The target is a ribosome maturation factor RimP N-terminal domain-containing protein from Lachnospiraceae.

Target sequence: MRHEIKKIAKITDELTTFFLEYNAKIVEIKLEETGENKIISVLAKQIDNVDEVIKEIKEHLSYERAIEMEEYYWELTGESECHDGLSLVGVMVDEASLDYSIEDSFVYVELIRKHEVQRKKK

Starting nanobody, numbered sequentially along its chain: QVQLVESGGGSVQAGGSLRLSCAASGKISIINNLGWFRQAPGKEREGVAALYTGKGITYYADSVKGRFTVSLDNAKNTVYLQMNSLKPEDTALYYCAASELLRPVGLDESKYDYWGQGTQVTVSA

Here is the predicted structure of the unmutated complex.
């Protein structure tokens, strides 16, 4: 719960920065709240190197969310302007999905962040 | 939608080898995990081997480590299970499975959304 709004904003900051560094010409962001879940959807279009982009996404979002590690990293970085890439996103989300098209030059990422009380620690 | 079709099953004597194949088709861009599961008669289905495509990370059940190898041919969208030094205990119906999750899910059956029909492997003493 602490810093929840800022953490959501940080997730969008990291994704936007990542896609812009790969020269995406259009980045569409959608934030939704459904019950206790926050859904962050990012559609990046007109990307030159989709296959390189998806490789980086698969590597960095491969981490399972760890609430203890999330709070630890947040206390170290706080609201800083330090961009640690997508690795921070990986420890802050409960679910992630990826879709893409090399031919149509787009990448779509959907992230789900659940309220801490909903999850078991196992 | 994703379709998975297994092949390569059959009968072999203990100590022999088989290679299973699983061809994936449909919207494969959403698949990030591929796994092999098996169910022997009278037993619960169990995980055998799995692969996370983003980093090439592999997982194996303790009972098959060093004998089985999972691999992926991206050009053919086909995952393989090379089974060496087969034992009668490896006799089972082998299933290919896939997951959309963008993280390694290992041998956790509950995380796999797409399943094939299975291919039978029989290992005689």
């Amino acid at each position: 719960m602490r810093h929840e709004i800022k953490k959501i904003a940080k997730i969008t900051d990291e994704l936007t920065t990542f896609f812009l560094e790969y020269n995406a010409k259009i980045v569409e962001i959608k934030l939704e709240e459904t019950g206790e879940n926050k859904i962050i959807s990012v559609l990046a279009k007109q990307i030159d190197n989709v296959d390189e982009v998806i490789k980086e996404i698969k590597e960095h979002l491969s981490y399972e969310r760890a609430i203890e590690m999330e709070e630890y990293y947040w206390e170290l970085t706080g609201e800083s302007e330090c961009h640690d890439g997508l690795s921070l996103v990986g420890v802050m989300v409960d679910e992630a999905s990826l879709d893409y098209s090399i031919e149509d030059s787009f990448v779509y990422v959907e992230l789900i962040r659940k309220h801490e009380v909903q999850r078991k620690k196992k | 939608q994703v379709q998975l079709v297994e092949s390569g099953g059959g009968s072999v004597q203990a100590g022999g080898s088989l290679r299973l194949s699983c061809a994936a088709s449909g919207k494969i861009s959403i698949i990030n995990n591929l796994g092999w599961f098996r169910q022997a008669p009278g037993k619960e289905r169990e995980g055998v081997a799995a692969l996370y495509t983003g980093k090439g990370i592999t997982y194996y059940a303790d009972s098959v480590k060093g004998r089985f190898t999972v691999s992926l041919d991206n050009a053919k969208n086909t995952v393989y299970l090379q089974m060496n030094s087969l034992k009668p205990e490896d006799t089972a119906l082998y299933y290919c499975a896939a997951s959309e999750l963008l993280r390694p899910v290992g041998l956790d059956e509950s995380k796999y959304d797409y399943w094939g029909q299975g291919t039978q492997v029989t290992v005689s003493a």

Every structure here is computed, and every gain, loss or lack of change is an estimate rather than a measurement.

The first candidate makes R103->K in the binder's CDR3 and ranks better than the starting design. The arginine lies against target S62 and E64. The lysine keeps S62, packs along Y63, V93, D94 and E95, and hydrogen-bonds to the target backbone at Y63, G90 and V93. Its compact ammonium group probably fits among these carbonyls better than a broad guanidinium. CDR1 adjusts too, with binder K27 and S29 gaining hydrogen bonds to target Y100 while S29 and I30 let go of D99. This candidate becomes the incumbent.

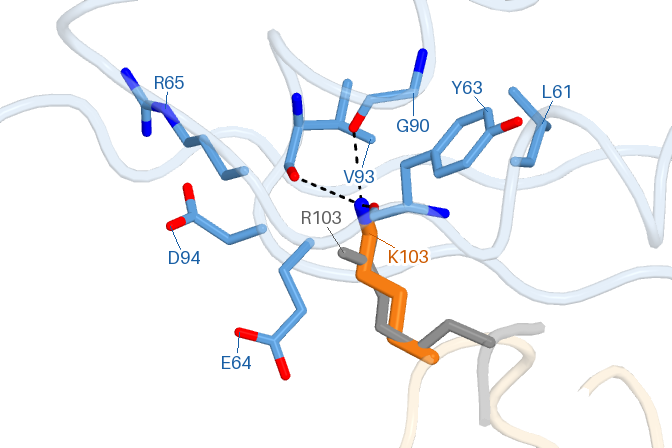
R103->K near target Y63, G90, V93 and D94, with the old side chain in gray, the new one in orange and target residues in blue. The close-ups each come from a single predicted structure, whose polar contacts are dashed; the text goes by what most predictions agree on, which may be fewer bonds.

Combining S29->P in CDR1 with E100->R and L102->W in CDR3 gives a large predicted loss, and no reliable binding mode emerges. In the incumbent, binder L102 sits between K58 on the target helix and A96 and L98 on the strand, its backbone hydrogen-bonded to that of A96. Tryptophan may be too big for that space, and proline cannot reproduce the S29 hydrogen bond to target Y100. The three effects cannot be separated.

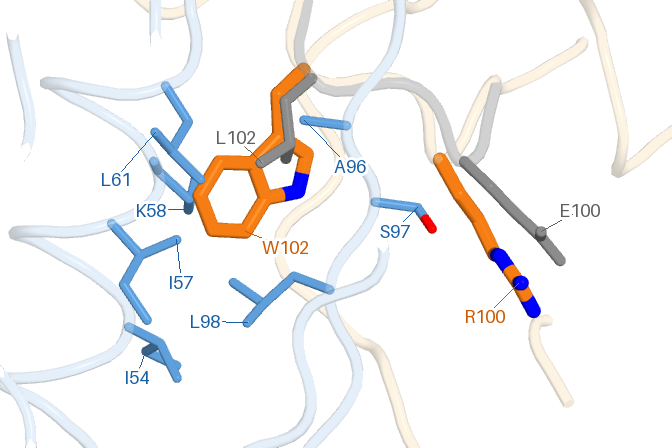
L102->W and E100->R overlaid on the incumbent's pose, near target K58, L61, A96 and L98.

E100->R with K111->R, both in CDR3, is predicted to stabilize the complex. Binder E100 only grazes target A96 and S97, whereas the arginine hydrogen-bonds to S97, and position 111 keeps its salt bridge to E95. Binder I30 also picks up target I54, and Y52 bonds to the S62 backbone. Reversing a negative charge beside a strand carrying D94, E95 and D99 plausibly helps, although neither substitution is tested alone. Both pass into the new incumbent.

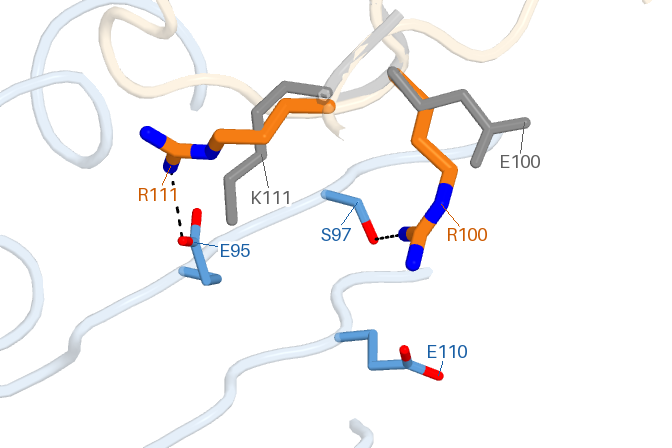
E100->R and K111->R with target E95, S97 and E110.

With N32->G in CDR1 and L101->F and R111->F in CDR3, the candidate ranks far worse and cannot be placed on the target with confidence. Binder N32 normally rests against target K58, while L101 and R111 both meet E95, the latter through a salt bridge. Removing one side chain and crowding a carboxylate with two phenyl rings could each contribute.

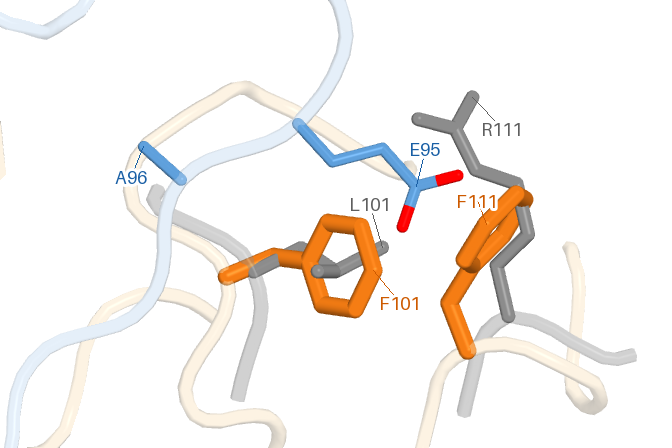
L101->F and R111->F beside target E95 and A96.

The next candidate, K55->Y in CDR2 with L101->G and L102->I in CDR3, is expected to be a weaker binder. Position 55 is marginal with either side chain, and glycine gives up the packing of L101 on target E95. Isoleucine keeps the backbone bond to A96 and actually touches more of the target, adding L61, S62 and S97. However, binder I30 loses target I54 and L98, and K27 no longer packs against Y100, so a broader footprint in CDR3 may come at the expense of CDR1. The incumbent stays.

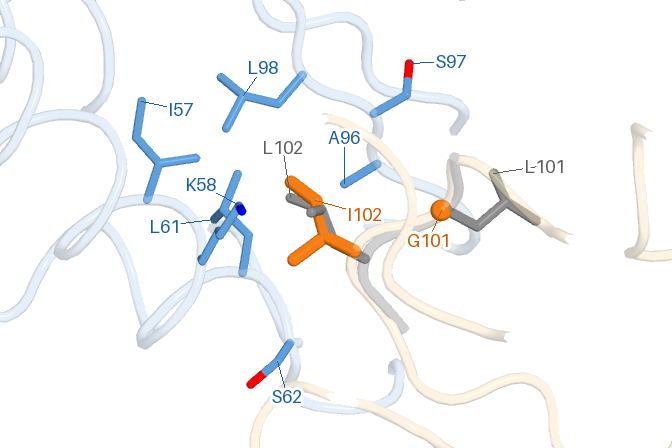
L102->I and L101->G among target K58, L61, S62, A96 and L98.

K27->G and S29->D in CDR1, together with L102->A, are expected to hurt badly, and the model finds no dependable pose. Glycine removes the binder's salt bridge to target D99, aspartate brings a negative charge into the same neighborhood, and alanine is too short to fill the leucine's place between helix and strand. Both loops are probably weakened at once.

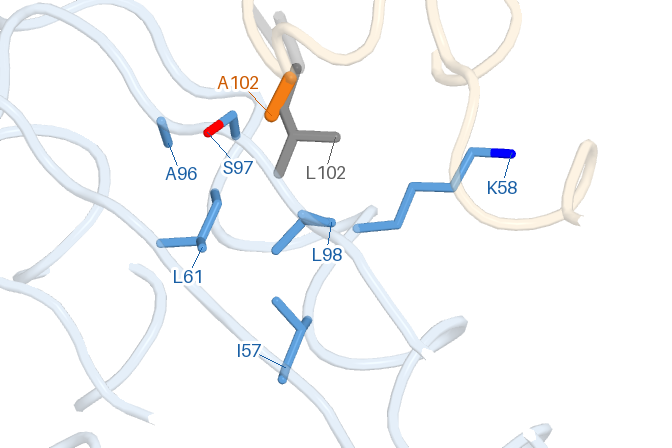
L102->A facing target I57, K58, L61, A96 and L98.

Pairing I30->R in CDR1 with K55->L in CDR2 ranks far worse. Binder I30 covers a hydrophobic patch made by target I54, L98 and Y100. The arginine abandons I54 and L98 to form a salt bridge with D99 and a hydrogen bond to the Y100 backbone, exactly the contacts that binder K27 now loses. It thus seems to duplicate an existing interaction while leaving the patch less covered. At position 55, a faint contact with target Y63 disappears.

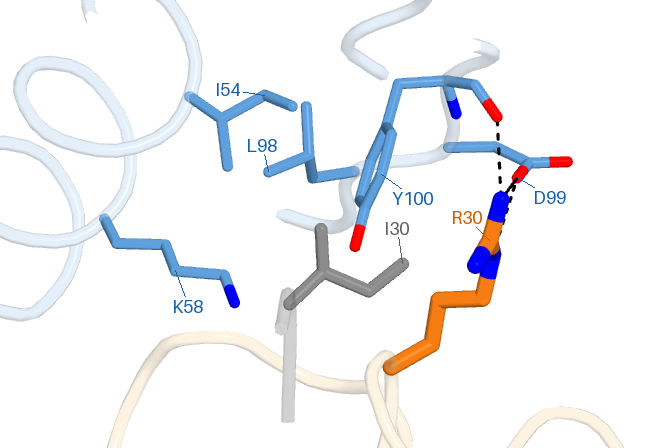
I30->R with target I54, L98, D99 and Y100.

On its own, S29->G in CDR1 is a predicted loss. The backbone hydrogen bond to target K58 survives, but the bond to Y100 goes with the hydroxyl, and neighboring binder I30 slips off target I54. The serine apparently serves both as a polar contact and as a restraint on the loop, which glycine would make more flexible.

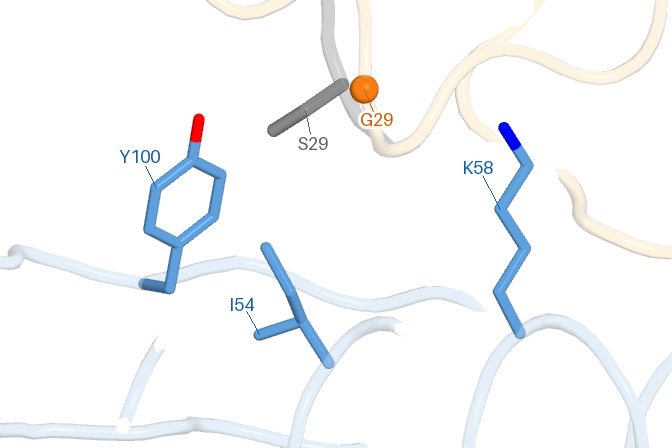
S29->G near target I54, K58 and Y100.

The combination of I30->S, L102->E and R111->H is predicted to destabilize the complex severely, leaving no credible docked arrangement. Two hydrophobic binder side chains that share target L98 become polar, and glutamate at 102 would put a charge against A96 and L98. Histidine, shorter and mostly neutral, is also unlikely to maintain the salt bridge to E95.

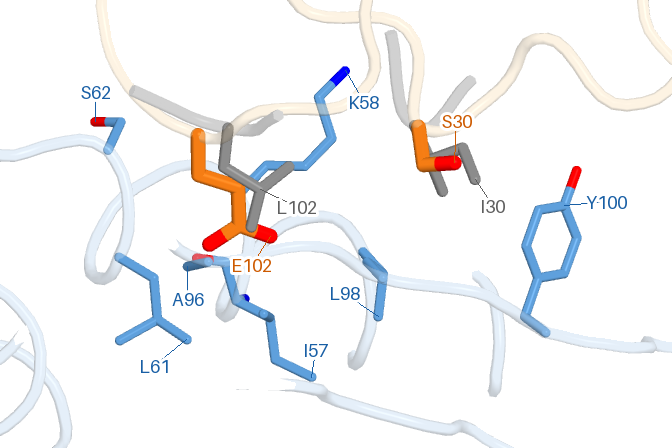
L102->E and I30->S superimposed on the incumbent's pose, near target K58, L61, A96, L98 and Y100.

I31->V in CDR1, Y52->T in CDR2 and the reversion R111->K together yield a predicted gain. Binder position 31 goes from brushing target K58 to forming a backbone hydrogen bond with it, T53 also bonds to K58, and K55 settles against Y63. In exchange, the Y52 bond to the target S62 backbone is lost, as is the packing of K103 on S62, and the E95 salt bridge fades to a slight contact. Smaller residues at 31 and 52 may let the loops close around K58, but no single substitution can be credited. All three are carried forward in the new incumbent.

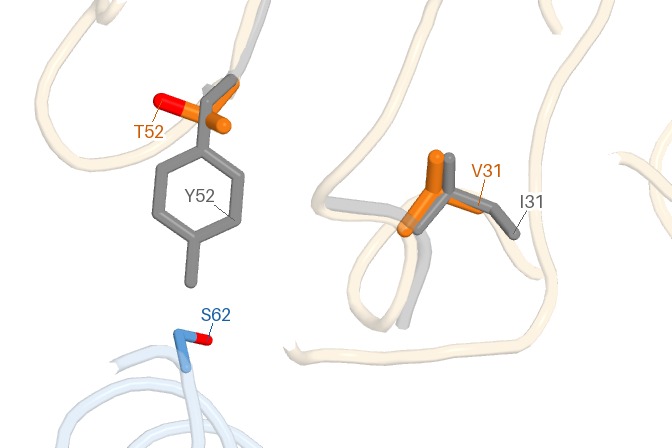
I31->V and Y52->T, with target S62.

Restoring the original CDR3 residue by K103->R ranks far worse, and a confident complex no longer forms in the model. The incumbent's lysine bonds to the target backbone at Y63, G90 and V93, which arginine also fails to do in the starting design. Two isolated comparisons now favor lysine, suggesting that the site selects for shape and hydrogen-bond geometry beyond positive charge.

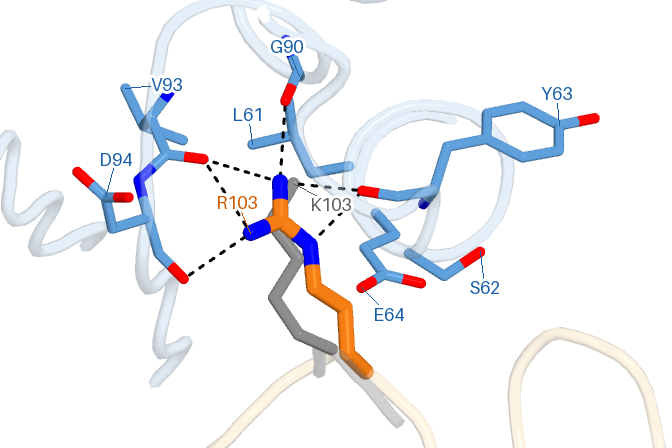
K103->R among target Y63, E64, G90, V93 and D94.

Three CDR1 substitutions, S29->M, V31->A and N32->E, make a candidate expected to bind much more weakly. Methionine holds no lasting contact where serine bonds to target K58 and Y100, and position 31 loses its backbone bond to K58. Binder I30 takes up a backbone bond to K58 but leaves L98. The glutamate packs against K58 and S62 without forming a salt bridge, so the opposite charge appears to offer little compensation.

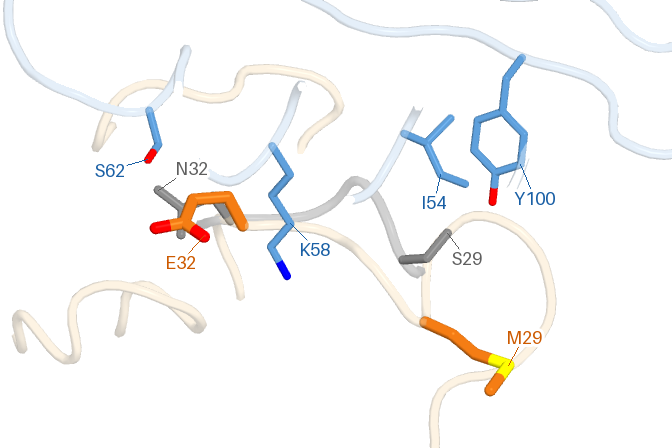
S29->M and N32->E near target I54, K58, S62 and Y100.

L101->P with L102->I in CDR3 brings a large predicted loss. Position 101 has little contact before or after, and isoleucine again spreads over more target residues while retaining the A96 backbone bond. Once more CDR1 suffers: although binder N32 gains a bond to target K58, I30 loses I54 and L98, and S29 loses its bond to Y100. Proline and a beta-branched neighbor may reshape CDR3 enough to tilt the whole binder.

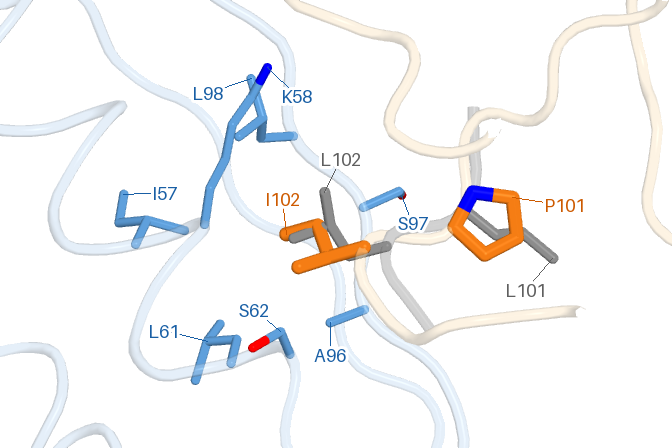
L102->I and L101->P with target K58, L61, S62, A96 and L98.

A candidate carrying S29->N, L101->I and L102->M also ranks far worse. Asparagine leans on target I54 and Y100 but makes neither of the serine's hydrogen bonds, and binder I30 loses I54. Methionine preserves the A96 backbone bond while exchanging target L61 for L98, and position 101 remains peripheral. The missing CDR1 bonds are a plausible cause, though the CDR3 substitutions may share the cost.

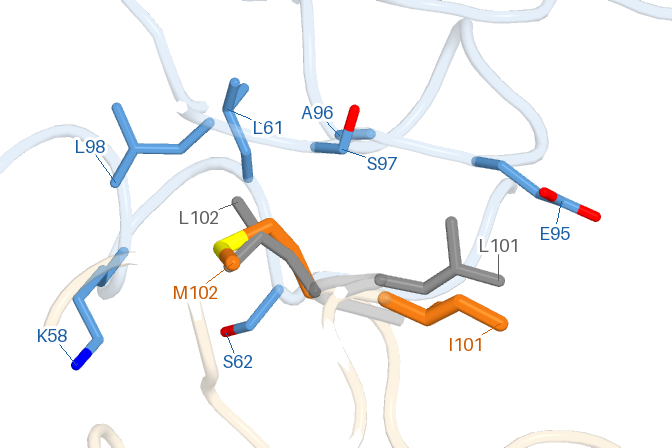
L102->M and L101->I beside target K58, L61, E95, A96 and L98.

Introducing N32->F, L102->P and P104->A is predicted to destabilize the complex greatly, with no trustworthy pose to inspect. Proline has no amide hydrogen and restricts the main chain, so it could disrupt the pairing of binder position 102 with target A96. Phenylalanine adds bulk near K58 and S62, and alanine removes the proline ring that rests on E64.

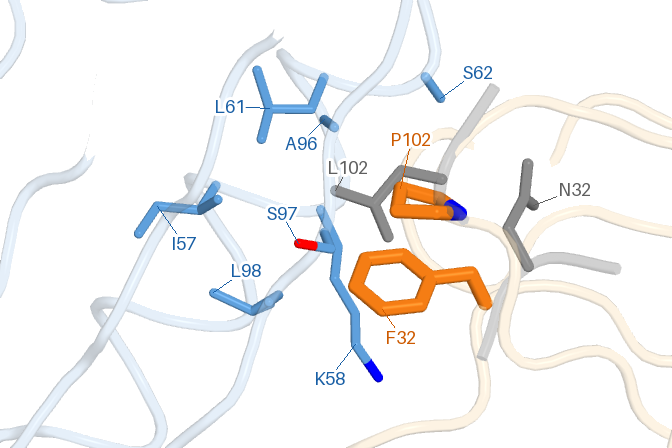
L102->P and N32->F near target K58, L61, S62, A96 and L98.

I30->S, T53->I and P104->T, one in each CDR, are together expected to hurt. Serine at 30 keeps only target Y100 from the hydrophobic patch, and isoleucine at 53 loses the hydrogen bond to K58. Binder S29 moves in against I54 and Y100, and T104 gains a backbone bond to E64, while K103 stops packing on Y63. The new contacts seem not to repay those lost, and the incumbent is retained.

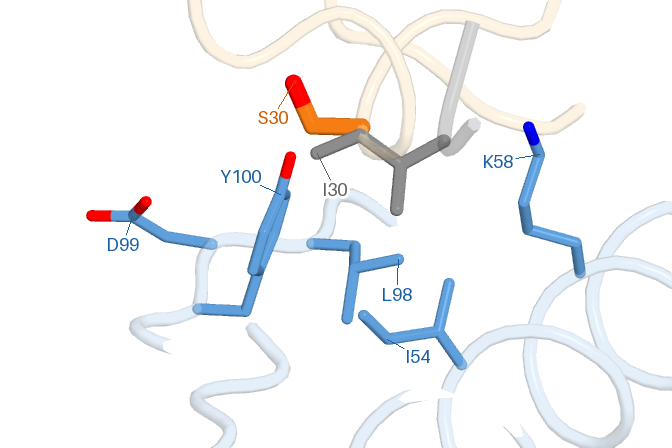
I30->S with target I54, K58, L98 and Y100.

The single CDR1 substitution K27->W ranks far worse. Tryptophan still packs against target Y100, but the salt bridge to D99 and the hydrogen bond to the Y100 backbone both vanish, with only some packing of binder L101 on E95 in return. The lysine's charged tip evidently contributes something that an aromatic surface cannot replace.

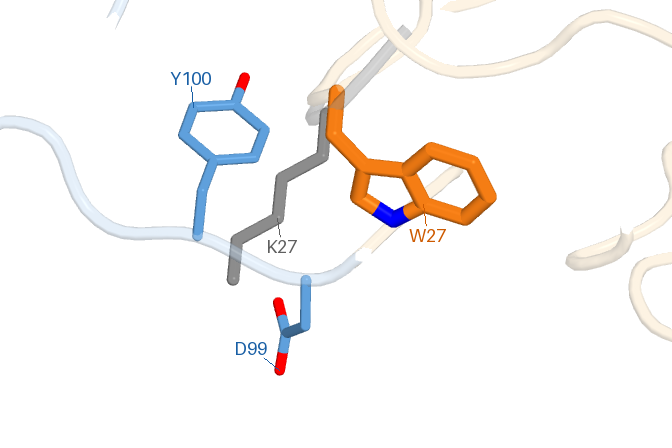
K27->W next to target D99 and Y100.

The best design overall is the remaining incumbent, which carries I31->V, Y52->T, E100->R and R103->K. It ranks far better than the start, and its interface is predicted with confidence.

Final sequence: QVQLVESGGGSVQAGGSLRLSCAASGKISIVNNLGWFRQAPGKEREGVAALTTGKGITYYADSVKGRFTVSLDNAKNTVYLQMNSLKPEDTALYYCAASRLLKPVGLDESKYDYWGQGTQVTVSA

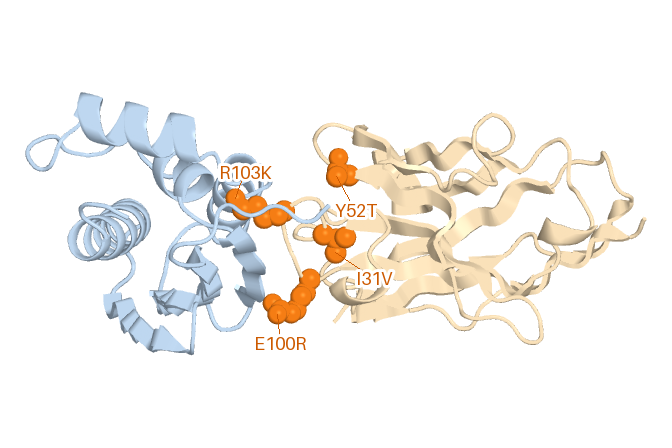
The whole final complex, with the target in pale blue, the binder in pale orange and the side chains that differ from the start as orange spheres.

The predictions favor a binder that spans the target's helix and strand, with a lysine on each flank. Binder K103 engages the backbone at Y63, G90 and V93, and K27 pairs with D99 and the Y100 backbone. Between them, a small hydroxyl at binder position 29 bonds to target Y100, and a hydrophobic I30 covers I54, L98 and Y100. Target K58 takes hydrogen bonds from binder T53 and the backbones of S29 and V31, while K55 and P104 rest on Y63 and E64. Binder L102 fills the space by K58, L61 and A96 and pairs with the strand backbone. Every candidate replacing it ranks worse, though always with other substitutions present.

The clearest things to avoid are arginine at binder position 103, tryptophan at 27 and glycine at 29. The combined substitutions also argue against polar residues at 30 and against changing the size, shape or charge of 102. Extra contacts in one loop are not favored when they cost the other its hold on the target.